# Tuning a nanobody against a winged helix protein

The target is a winged helix DNA-binding protein from Alphaproteobacteria, and the sequence used here may be just one domain of it. The site combines a helical surface, carrying both hydrophobic and charged side chains, with neighbouring loops and the edge of a strand.

Target sequence: MSRNANDKIWDVILFIGLHDSSAVPLASSDIFLGTELPKRTVIRIIDKLETLNVVKKTTDTQDRRVTRVQFTPVFTRLFDRHLEECFGQQLELFRGFL

Starting nanobody (VHH): QVQLVESGGGLVQAGGSLRLSCAASGFTFSNYPMRWYRQAPGKEREWVAAILSSGRTTYYADSVKGRFTISRDNAKNTVYLQMNSLKPEDTAVYYCNVALPSDYEDDLDYWGQGTQVTVSA

Modelled complex:
Amino acid sequence: MSRNANDKIWDVILFIGLHDSSAVPLASSDIFLGTELPKRTVIRIIDKLETLNVVKKTTDTQDRRVTRVQFTPVFTRLFDRHLEECFGQQLELFRGFL
Amino acid sequence: QVQLVESGGGLVQAGGSLRLSCAASGFTFSNYPMRWYRQAPGKEREWVAAILSSGRTTYYADSVKGRFTISRDNAKNTVYLQMNSLKPEDTAVYYCNVALPSDYEDDLDYWGQGTQVTVSA
């Protein structure tokens, strides 16, 4: 099945949401591997999501080549509400698949 | 300066187990996913397993699912491959791998020198 630009953006959002952790923000290299999208495509999507206030980017203090990515607090609530509306009590099962 | 050093290979009978280790240095280990590959004589190098930077998410080739387990210890800068129920077709040189950012669009792959695993019938 072919994927359009919106499908790729959603794949990145879902990956971040399923792997997001307040203790350890995702490294961008994990996103490249986990979504199977080209590095350049993922970087462009993350930049777009940052301008939309969906994600925050931080530079790792130990390795300035590494970008850490996490949802903003506002988007975290929107994302969690969306999952509850679409999946209800299956939300925990959905997160458990990864 | 990036260095990956595999160890733990050897000769084992079919059905046996081995645990491979890969010691990493020269980069911030905990920031990057790590992978294992293998190459049998006369064959192309094939992917075996991958583990994300935190160690919580893992991926496996179909040929090793249920038998091999990848793990990492970010405090020791080491990635492991536990290989159980070994078969003669698992005989190969095993390599650990990391892809790191470069000045160009593509990441650069770094490889260890490999460790030989030989599984006798």

All the structures and outcomes described here came from computation, and none was measured. Residues are numbered sequentially along each chain, without an antibody numbering scheme.

In the starting model, the nanobody's CDR1 lay along target residues D60 to R68 and also reached the helix bearing S29, D30 and L33. CDR2 covered that helix too, along with target F15, while CDR3 met target K39, R40 and R65. Each variant was made from the running best, initially the starting design, and compared with it. All changes were in the nanobody.

## 1. S30G + Y32K

The CDR1 pair S30G + Y32K ranked worse than the starting design. Binder S30 had only grazed target R68, whereas Y32 had hydrogen-bonded to target D63 and rested against V66. The variant could not be placed reliably on the target, so its contacts were unknown.

Lysine might seem a natural partner for an aspartate, but it gives up the ring and brings a positive charge near target R65. Glycine also loosens a loop. Either change could have been responsible.

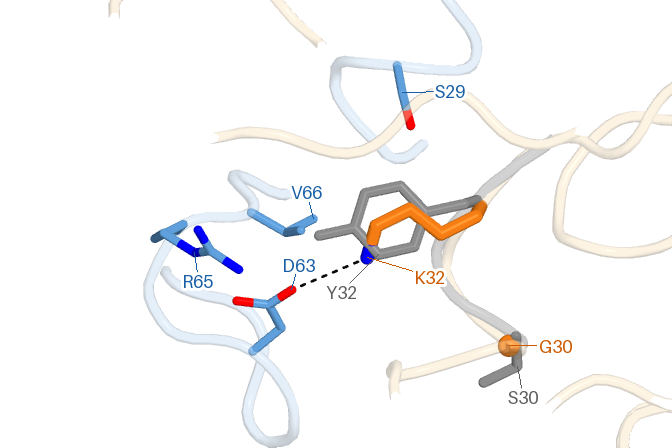
Binder changes S30G + Y32K near target S29, D63, R65 and V66, with old side chains in gray, new ones in orange and target residues in blue. Each close-up shows one of several predicted models, with close polar atoms joined by dashes; the discussion ignores those that don't recur across predictions.

## 2. L52I

L52I, in CDR2, scored below the starting design. The leucine had nestled against target F15, D30 and L33, and with isoleucine the modelled complex became uncertain. The two residues are equal in size and similarly hydrophobic, but isoleucine branches closer to the backbone. In these surroundings, that difference in shape may have left the target's hydrophobic patch less well covered.

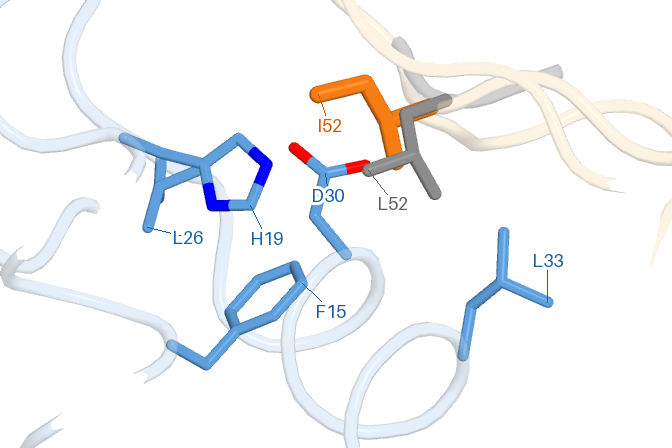
Binder change L52I beside target F15, H19, L26, D30 and L33.

## 3. N31T + Y32L

With N31T + Y32L, the design ranked worse. Binder N31 had formed hydrogen bonds with target D60 and R68, Y32 had bonded to D63, and both had touched V66. No dependable binding geometry emerged for the variant. Threonine is shorter than asparagine and leucine has no polar group, so CDR1 may have lost its reach to these charged partners. The effects of the two changes could not be separated.

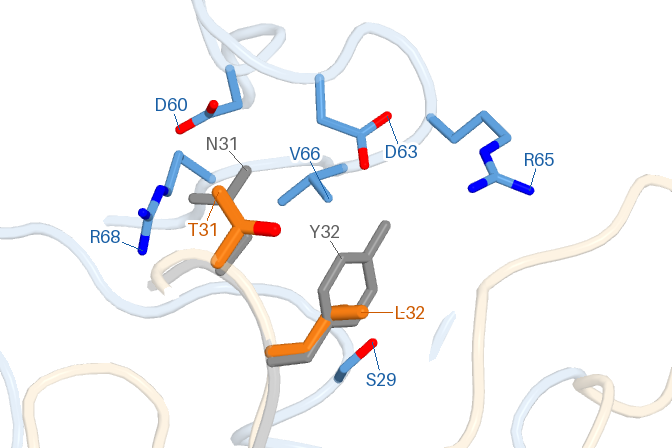
Binder changes N31T + Y32L among target S29, D60, D63, R65, V66 and R68.

## 4. D107V

The CDR3 change D107V scored below the starting design. The aspartate had made a salt bridge with target K39, and the valine variant had no well-defined position on the target. Valine offers a lysine neither an opposite charge nor a side-chain hydrogen bond, so the result suggested that this charge pair helped to hold CDR3 in place.

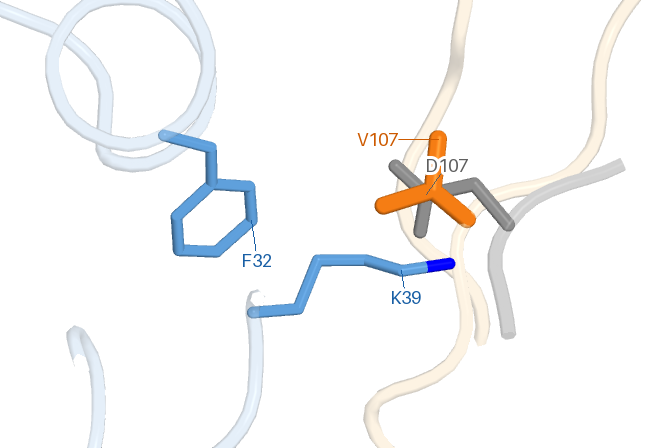
Binder change D107V near target F32 and K39.

## 5. Y32F

Y32F ranked worse than the starting design, and its placement on the target was uncertain. Phenylalanine keeps the ring that lay against target V66 and removes only the hydroxyl, the group able to donate a hydrogen bond to target D63. That made it a clean comparison: an aromatic ring alone was apparently not enough at this CDR1 position.

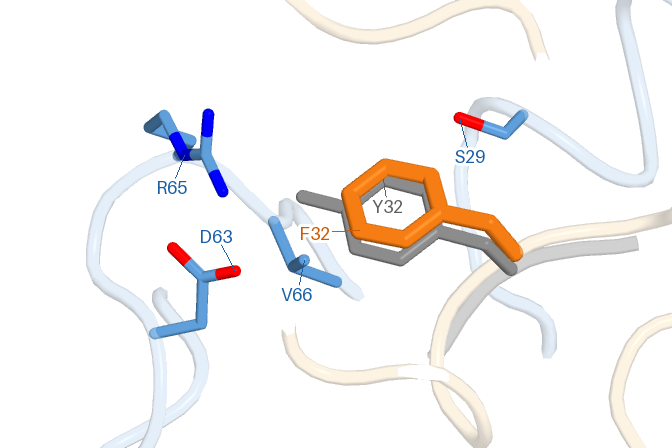
Binder change Y32F facing target S29, D63, R65 and V66.

## 6. S53A + T57L

Together, the CDR2 changes S53A + T57L scored below the starting design. Binder S53 had hydrogen-bonded to target D30 through both its backbone and its side chain, while T57 had just brushed target H19. The variant gave no trustworthy model of the complex.

A serine hydroxyl and a backbone NH can grip a carboxylate together, and alanine cannot supply the hydroxyl. That was a plausible cause, although the bulkier leucine at 57 could also have contributed.

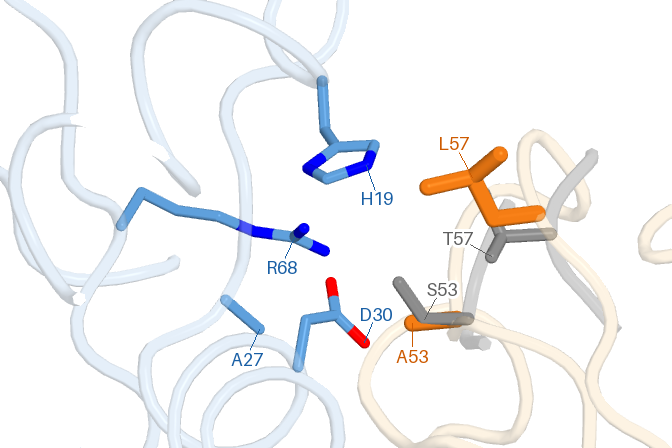
Binder changes S53A + T57L near target H19, A27, D30 and R68.

## 7. Y32Q

Y32Q ranked worse, again leaving the nanobody's position unresolved. Glutamine can donate a hydrogen bond, but it is shorter and more flexible than tyrosine and has no ring to lay against target V66. Taken with Y32F, this suggested that the site favored both features in one side chain: a rigid ring, and a hydroxyl held out toward target D63.

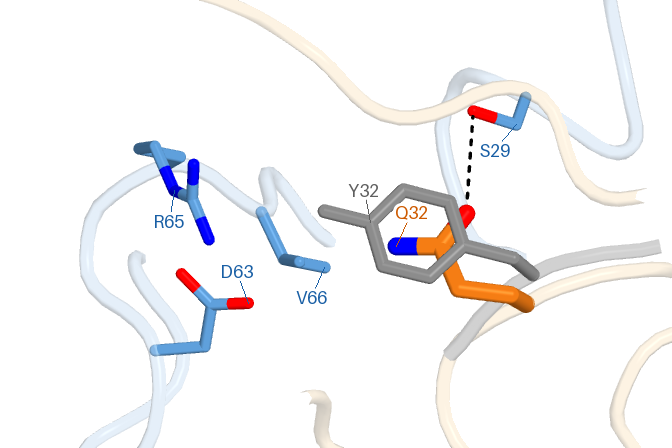
Binder change Y32Q alongside target S29, D63, R65 and V66.

## 8. S53D

The single change S53D scored below the starting design. The serine's hydrogen bonds to target D30 gave way to a complex that could not be modelled with confidence. Aspartate replaces a hydrogen-bond donor with a negative charge next to another negative charge. Repulsion and loss of the hydroxyl were the likely costs, and the nearby target R68 evidently did not compensate.

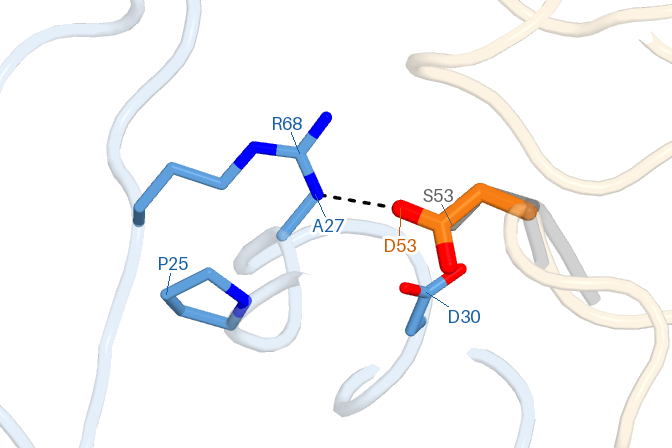
Binder change S53D near target P25, A27, D30 and R68.

## 9. Y32I + P33I

Y32I + P33I ranked worse than the starting design. Binder Y32 had engaged target D63 and V66, and P33 had sat against target S29 and L33, but the variant's contacts could not be established. Isoleucine at 32 lacks both ring and hydroxyl, and replacing proline removes a restraint on the CDR1 backbone. Since other replacements of Y32 had fared poorly alone, this variant said little about P33 itself.

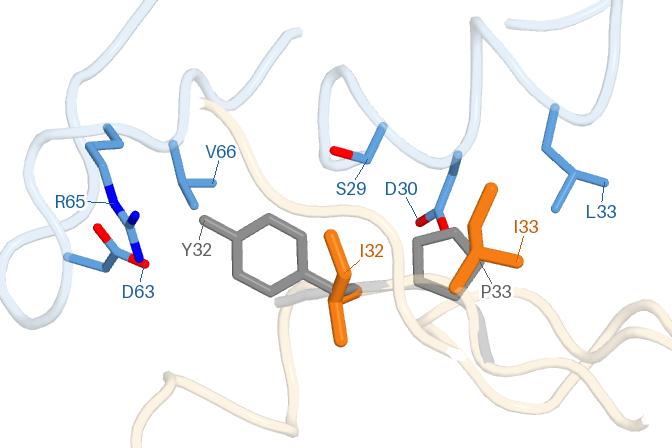
Binder changes Y32I + P33I, with the variant laid onto the earlier design's pose, near target S29, D30, L33, D63, R65 and V66.

## 10. L52I + Y59F

The CDR2 pair L52I + Y59F ranked better than the starting design and became the running best. Binder L52 had touched target F15, D30 and L33, but I52 kept only D30. At position 59, tyrosine had met just target L33, whereas phenylalanine spread across F15, L33 and G34. Elsewhere in the loop, binder S54 gained contact with target V24, and R56 formed a hydrogen bond to the backbone of target H19.

L52I alone had ranked worse, so adding Y59F reversed its outcome. Without a hydroxyl to accommodate, the ring probably settled onto the hydrophobic patch that position 52 no longer covered. Whether isoleucine added anything was unclear, because Y59F was not tried alongside leucine.

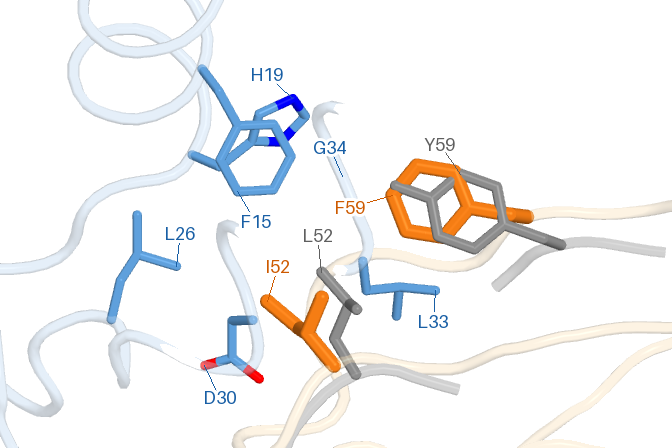
Binder changes L52I + Y59F against target F15, H19, L26, D30, L33 and G34.

## 11. I52F

I52F scored far below the running best. Isoleucine had fitted against target D30, while the phenylalanine variant found no reliable placement. With binder F59 already lying over target F15 and L33, there may have been too little room for another ring. Hydrophobic character alone did not seem to qualify a residue for position 52.

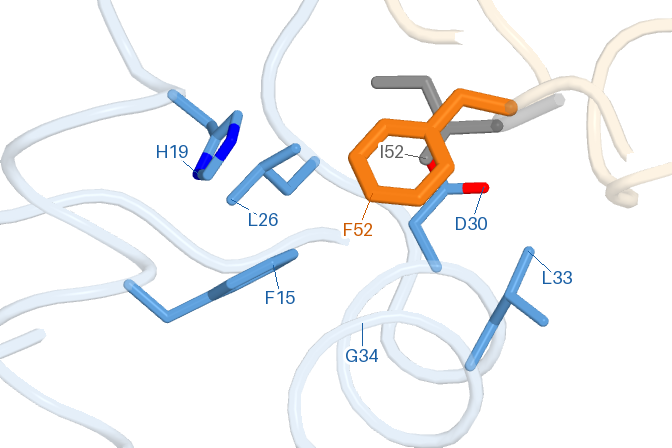
Binder change I52F near target F15, H19, L26, D30, L33 and G34.

## 12. R56Q

R56Q, in CDR2, ranked better and was carried forward. The arginine had hydrogen-bonded to the backbone of target H19 and V24 and touched S21. Glutamine instead leaned against H19, and the contact between binder S54 and target V24 dropped out.

The design thus improved while giving up hydrogen bonds, which the contacts did not explain. One possibility was that a shorter, neutral side chain was easier to fit beside this target loop, since arginine is costly to immobilize and strip of water.

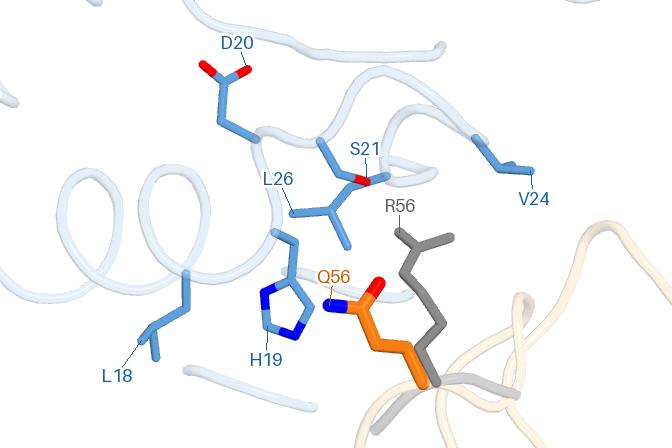
Binder change R56Q beside target L18, H19, D20, S21, V24 and L26.

## 13. R35M + P101W

The combination R35M + P101W ranked worse than the running best. In CDR1, R35 had been in marginal contact with target L33, and methionine made no lasting contact. In CDR3, P101 had rested on target R65, whereas tryptophan reached target S28, S29, F32, K39 and I43.

A broader footprint did not give a better design here. The large ring may have strained the fit of CDR3, or R35 may have supported the nanobody's own loops, and this variant could not distinguish the two.

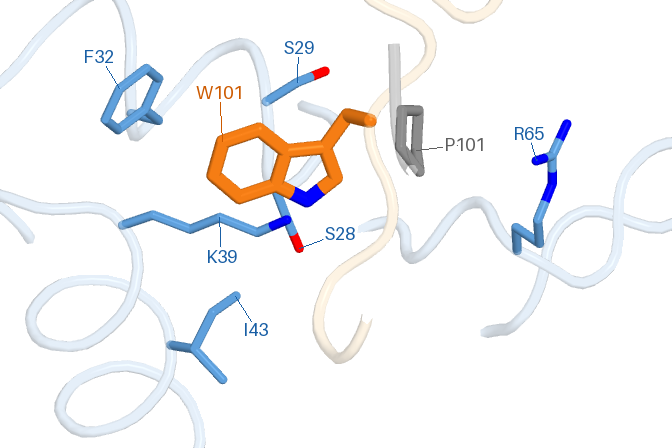
Binder change P101W among target S28, S29, F32, K39, I43 and R65.

## 14. P101N

P101N scored about level with the running best and was not kept. Position 101 traded its contact with target R65 for one with target F32. Binder S102 gained a backbone hydrogen bond to target K39, and D103 bonded to target S28 and touched I43, while binder P33 lost touch with target L33. Removing the proline seemed to let CDR3 settle differently, with gains and losses roughly cancelling.

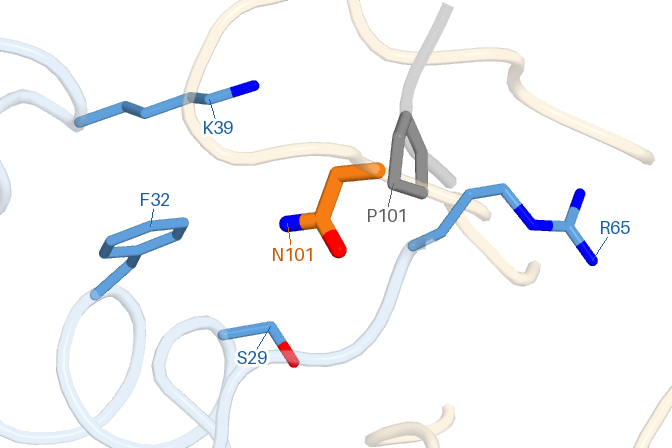
Binder change P101N near target S29, F32, K39 and R65.

## 15. N31S

N31S ranked far better and became the new running best. By this stage, the CDR1 asparagine had been touching target V66 and hydrogen-bonding to R68. Serine kept the V66 contact and bonded to target D60 instead. Around it, binder T28 came against target Q62 and D63, and Y32 added close packing with D63, although binder P33 lost its contact with target L33.

The gains at neighbouring positions suggested that a smaller side chain let CDR1 sit more snugly against the target loop. The new hydrogen bond might also have helped, but this variant alone could not tell the two effects apart.

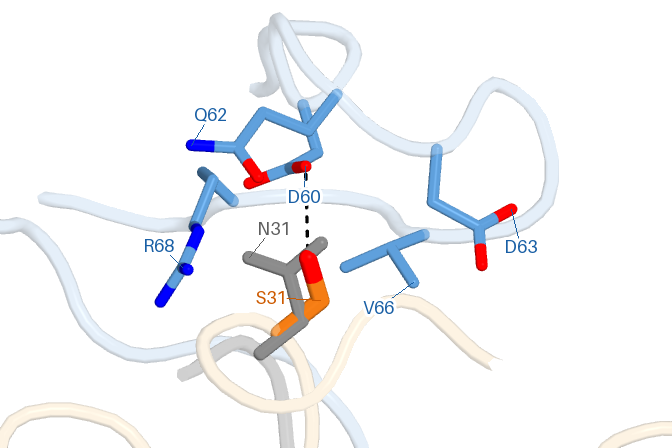
Binder change N31S beside target D60, Q62, D63, V66 and R68.

## 16. I52N

With I52N, the design scored far below the running best. The isoleucine's contact with target D30 was replaced by an uncertain complex. Asparagine could in principle bond to that aspartate, but the position also borders target F15 and L33, where a polar amide would probably be poorly satisfied. Together with I52F, this pointed to a need for a medium-sized aliphatic side chain.

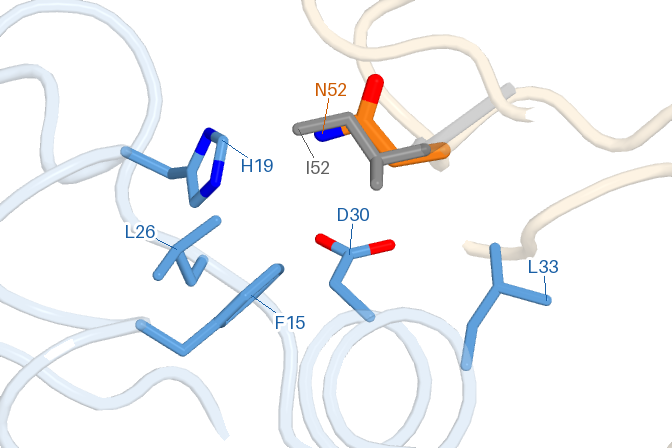
Binder change I52N near target F15, H19, L26, D30 and L33.

## 17. T28H

T28H ranked about the same as the running best, so threonine stayed. Both residues lay against target Q62 and D63, and histidine added a hydrogen bond to the Q62 backbone. At this outer edge of CDR1, such a bond probably competes with water and brings little net benefit.

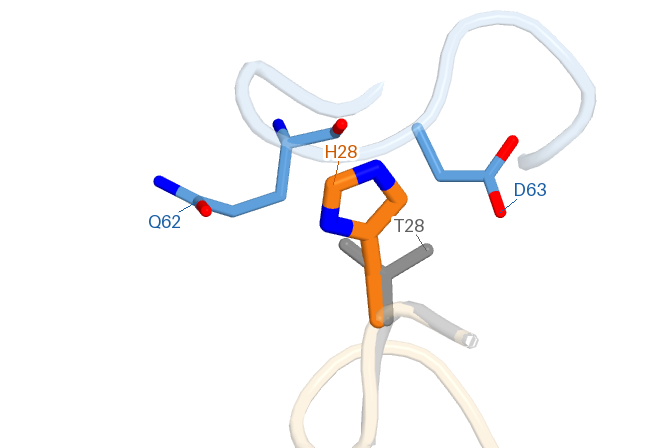
Binder change T28H next to target Q62 and D63.

## 18. F59Y

F59Y, restoring the original CDR2 residue, ranked worse than the running best. Tyrosine kept the contacts with target L33 and G34 but lost the one with F15. This isolated the effect of the hydroxyl and supported the idea that it hindered the ring's fit on the hydrophobic patch. The preference was the reverse of that at binder position 32, where the hydroxyl had an aspartate to bond with.

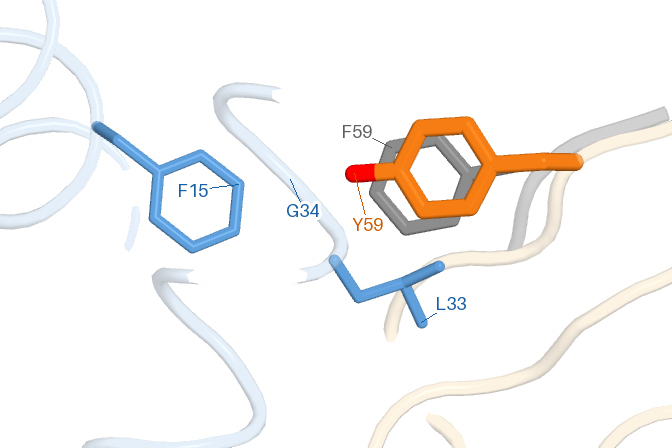
Binder change F59Y against target F15, L33 and G34.

## 19. S31A

S31A scored on a par with the running best, and serine was retained. Alanine preserved the contact with target V66 but could not hydrogen-bond to D60. Since losing that bond made little difference, the large gain from N31S more likely came from the smaller side chain than from its hydroxyl.

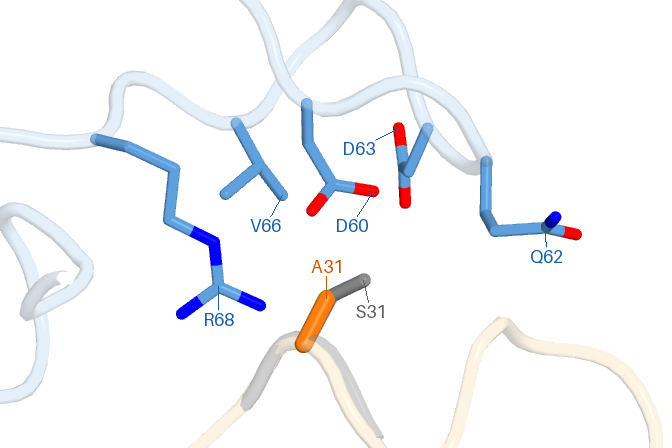
Binder change S31A beside target D60, Q62, D63, V66 and R68.

## The final design

The best design overall carried N31S + L52I + R56Q + Y59F. It ranked far better than the start, and its interface was predicted with confidence.

Final nanobody: QVQLVESGGGLVQAGGSLRLSCAASGFTFSSYPMRWYRQAPGKEREWVAAIISSGQTTFYADSVKGRFTISRDNAKNTVYLQMNSLKPEDTAVYYCNVALPSDYEDDLDYWGQGTQVTVSA

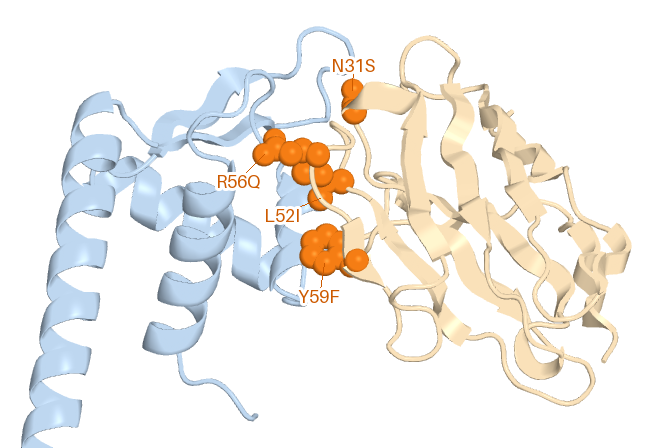
The whole final complex, with the target in pale blue, the nanobody in pale orange and the side chains that differ from the start as orange spheres.

## What this target wants from a binder

In CDR1, the predictions favored a small residue at 31, either serine or alanine, against target V66. They also favored tyrosine at 32, which in the final model lay on V66 and hydrogen-bonded to target D63 and R65. Every variant that replaced this tyrosine ranked worse.

In CDR2, they favored phenylalanine at 59 over target F15, L33 and G34, paired with a medium-sized aliphatic residue at 52. Isoleucine served there once F59 was present. Serine was preferred at 53, where it bonded to target D30 and R68 in the final model, and glutamine was preferred to arginine at 56, beside target H19 and S22.

In CDR3, they favored keeping aspartate at 107 opposite target K39. There was more latitude at 101, which accepted asparagine, as there was at CDR1 position 28, which accepted histidine.

The choices to avoid, on these predictions, were an aromatic ring or a polar amide at 52, a negative charge at 53, a hydroxyl on the ring at 59, and loss of the charge at 107. Extra contacts alone were a poor guide, and the favored side chains were those whose size and polarity matched the patch of target in front of them.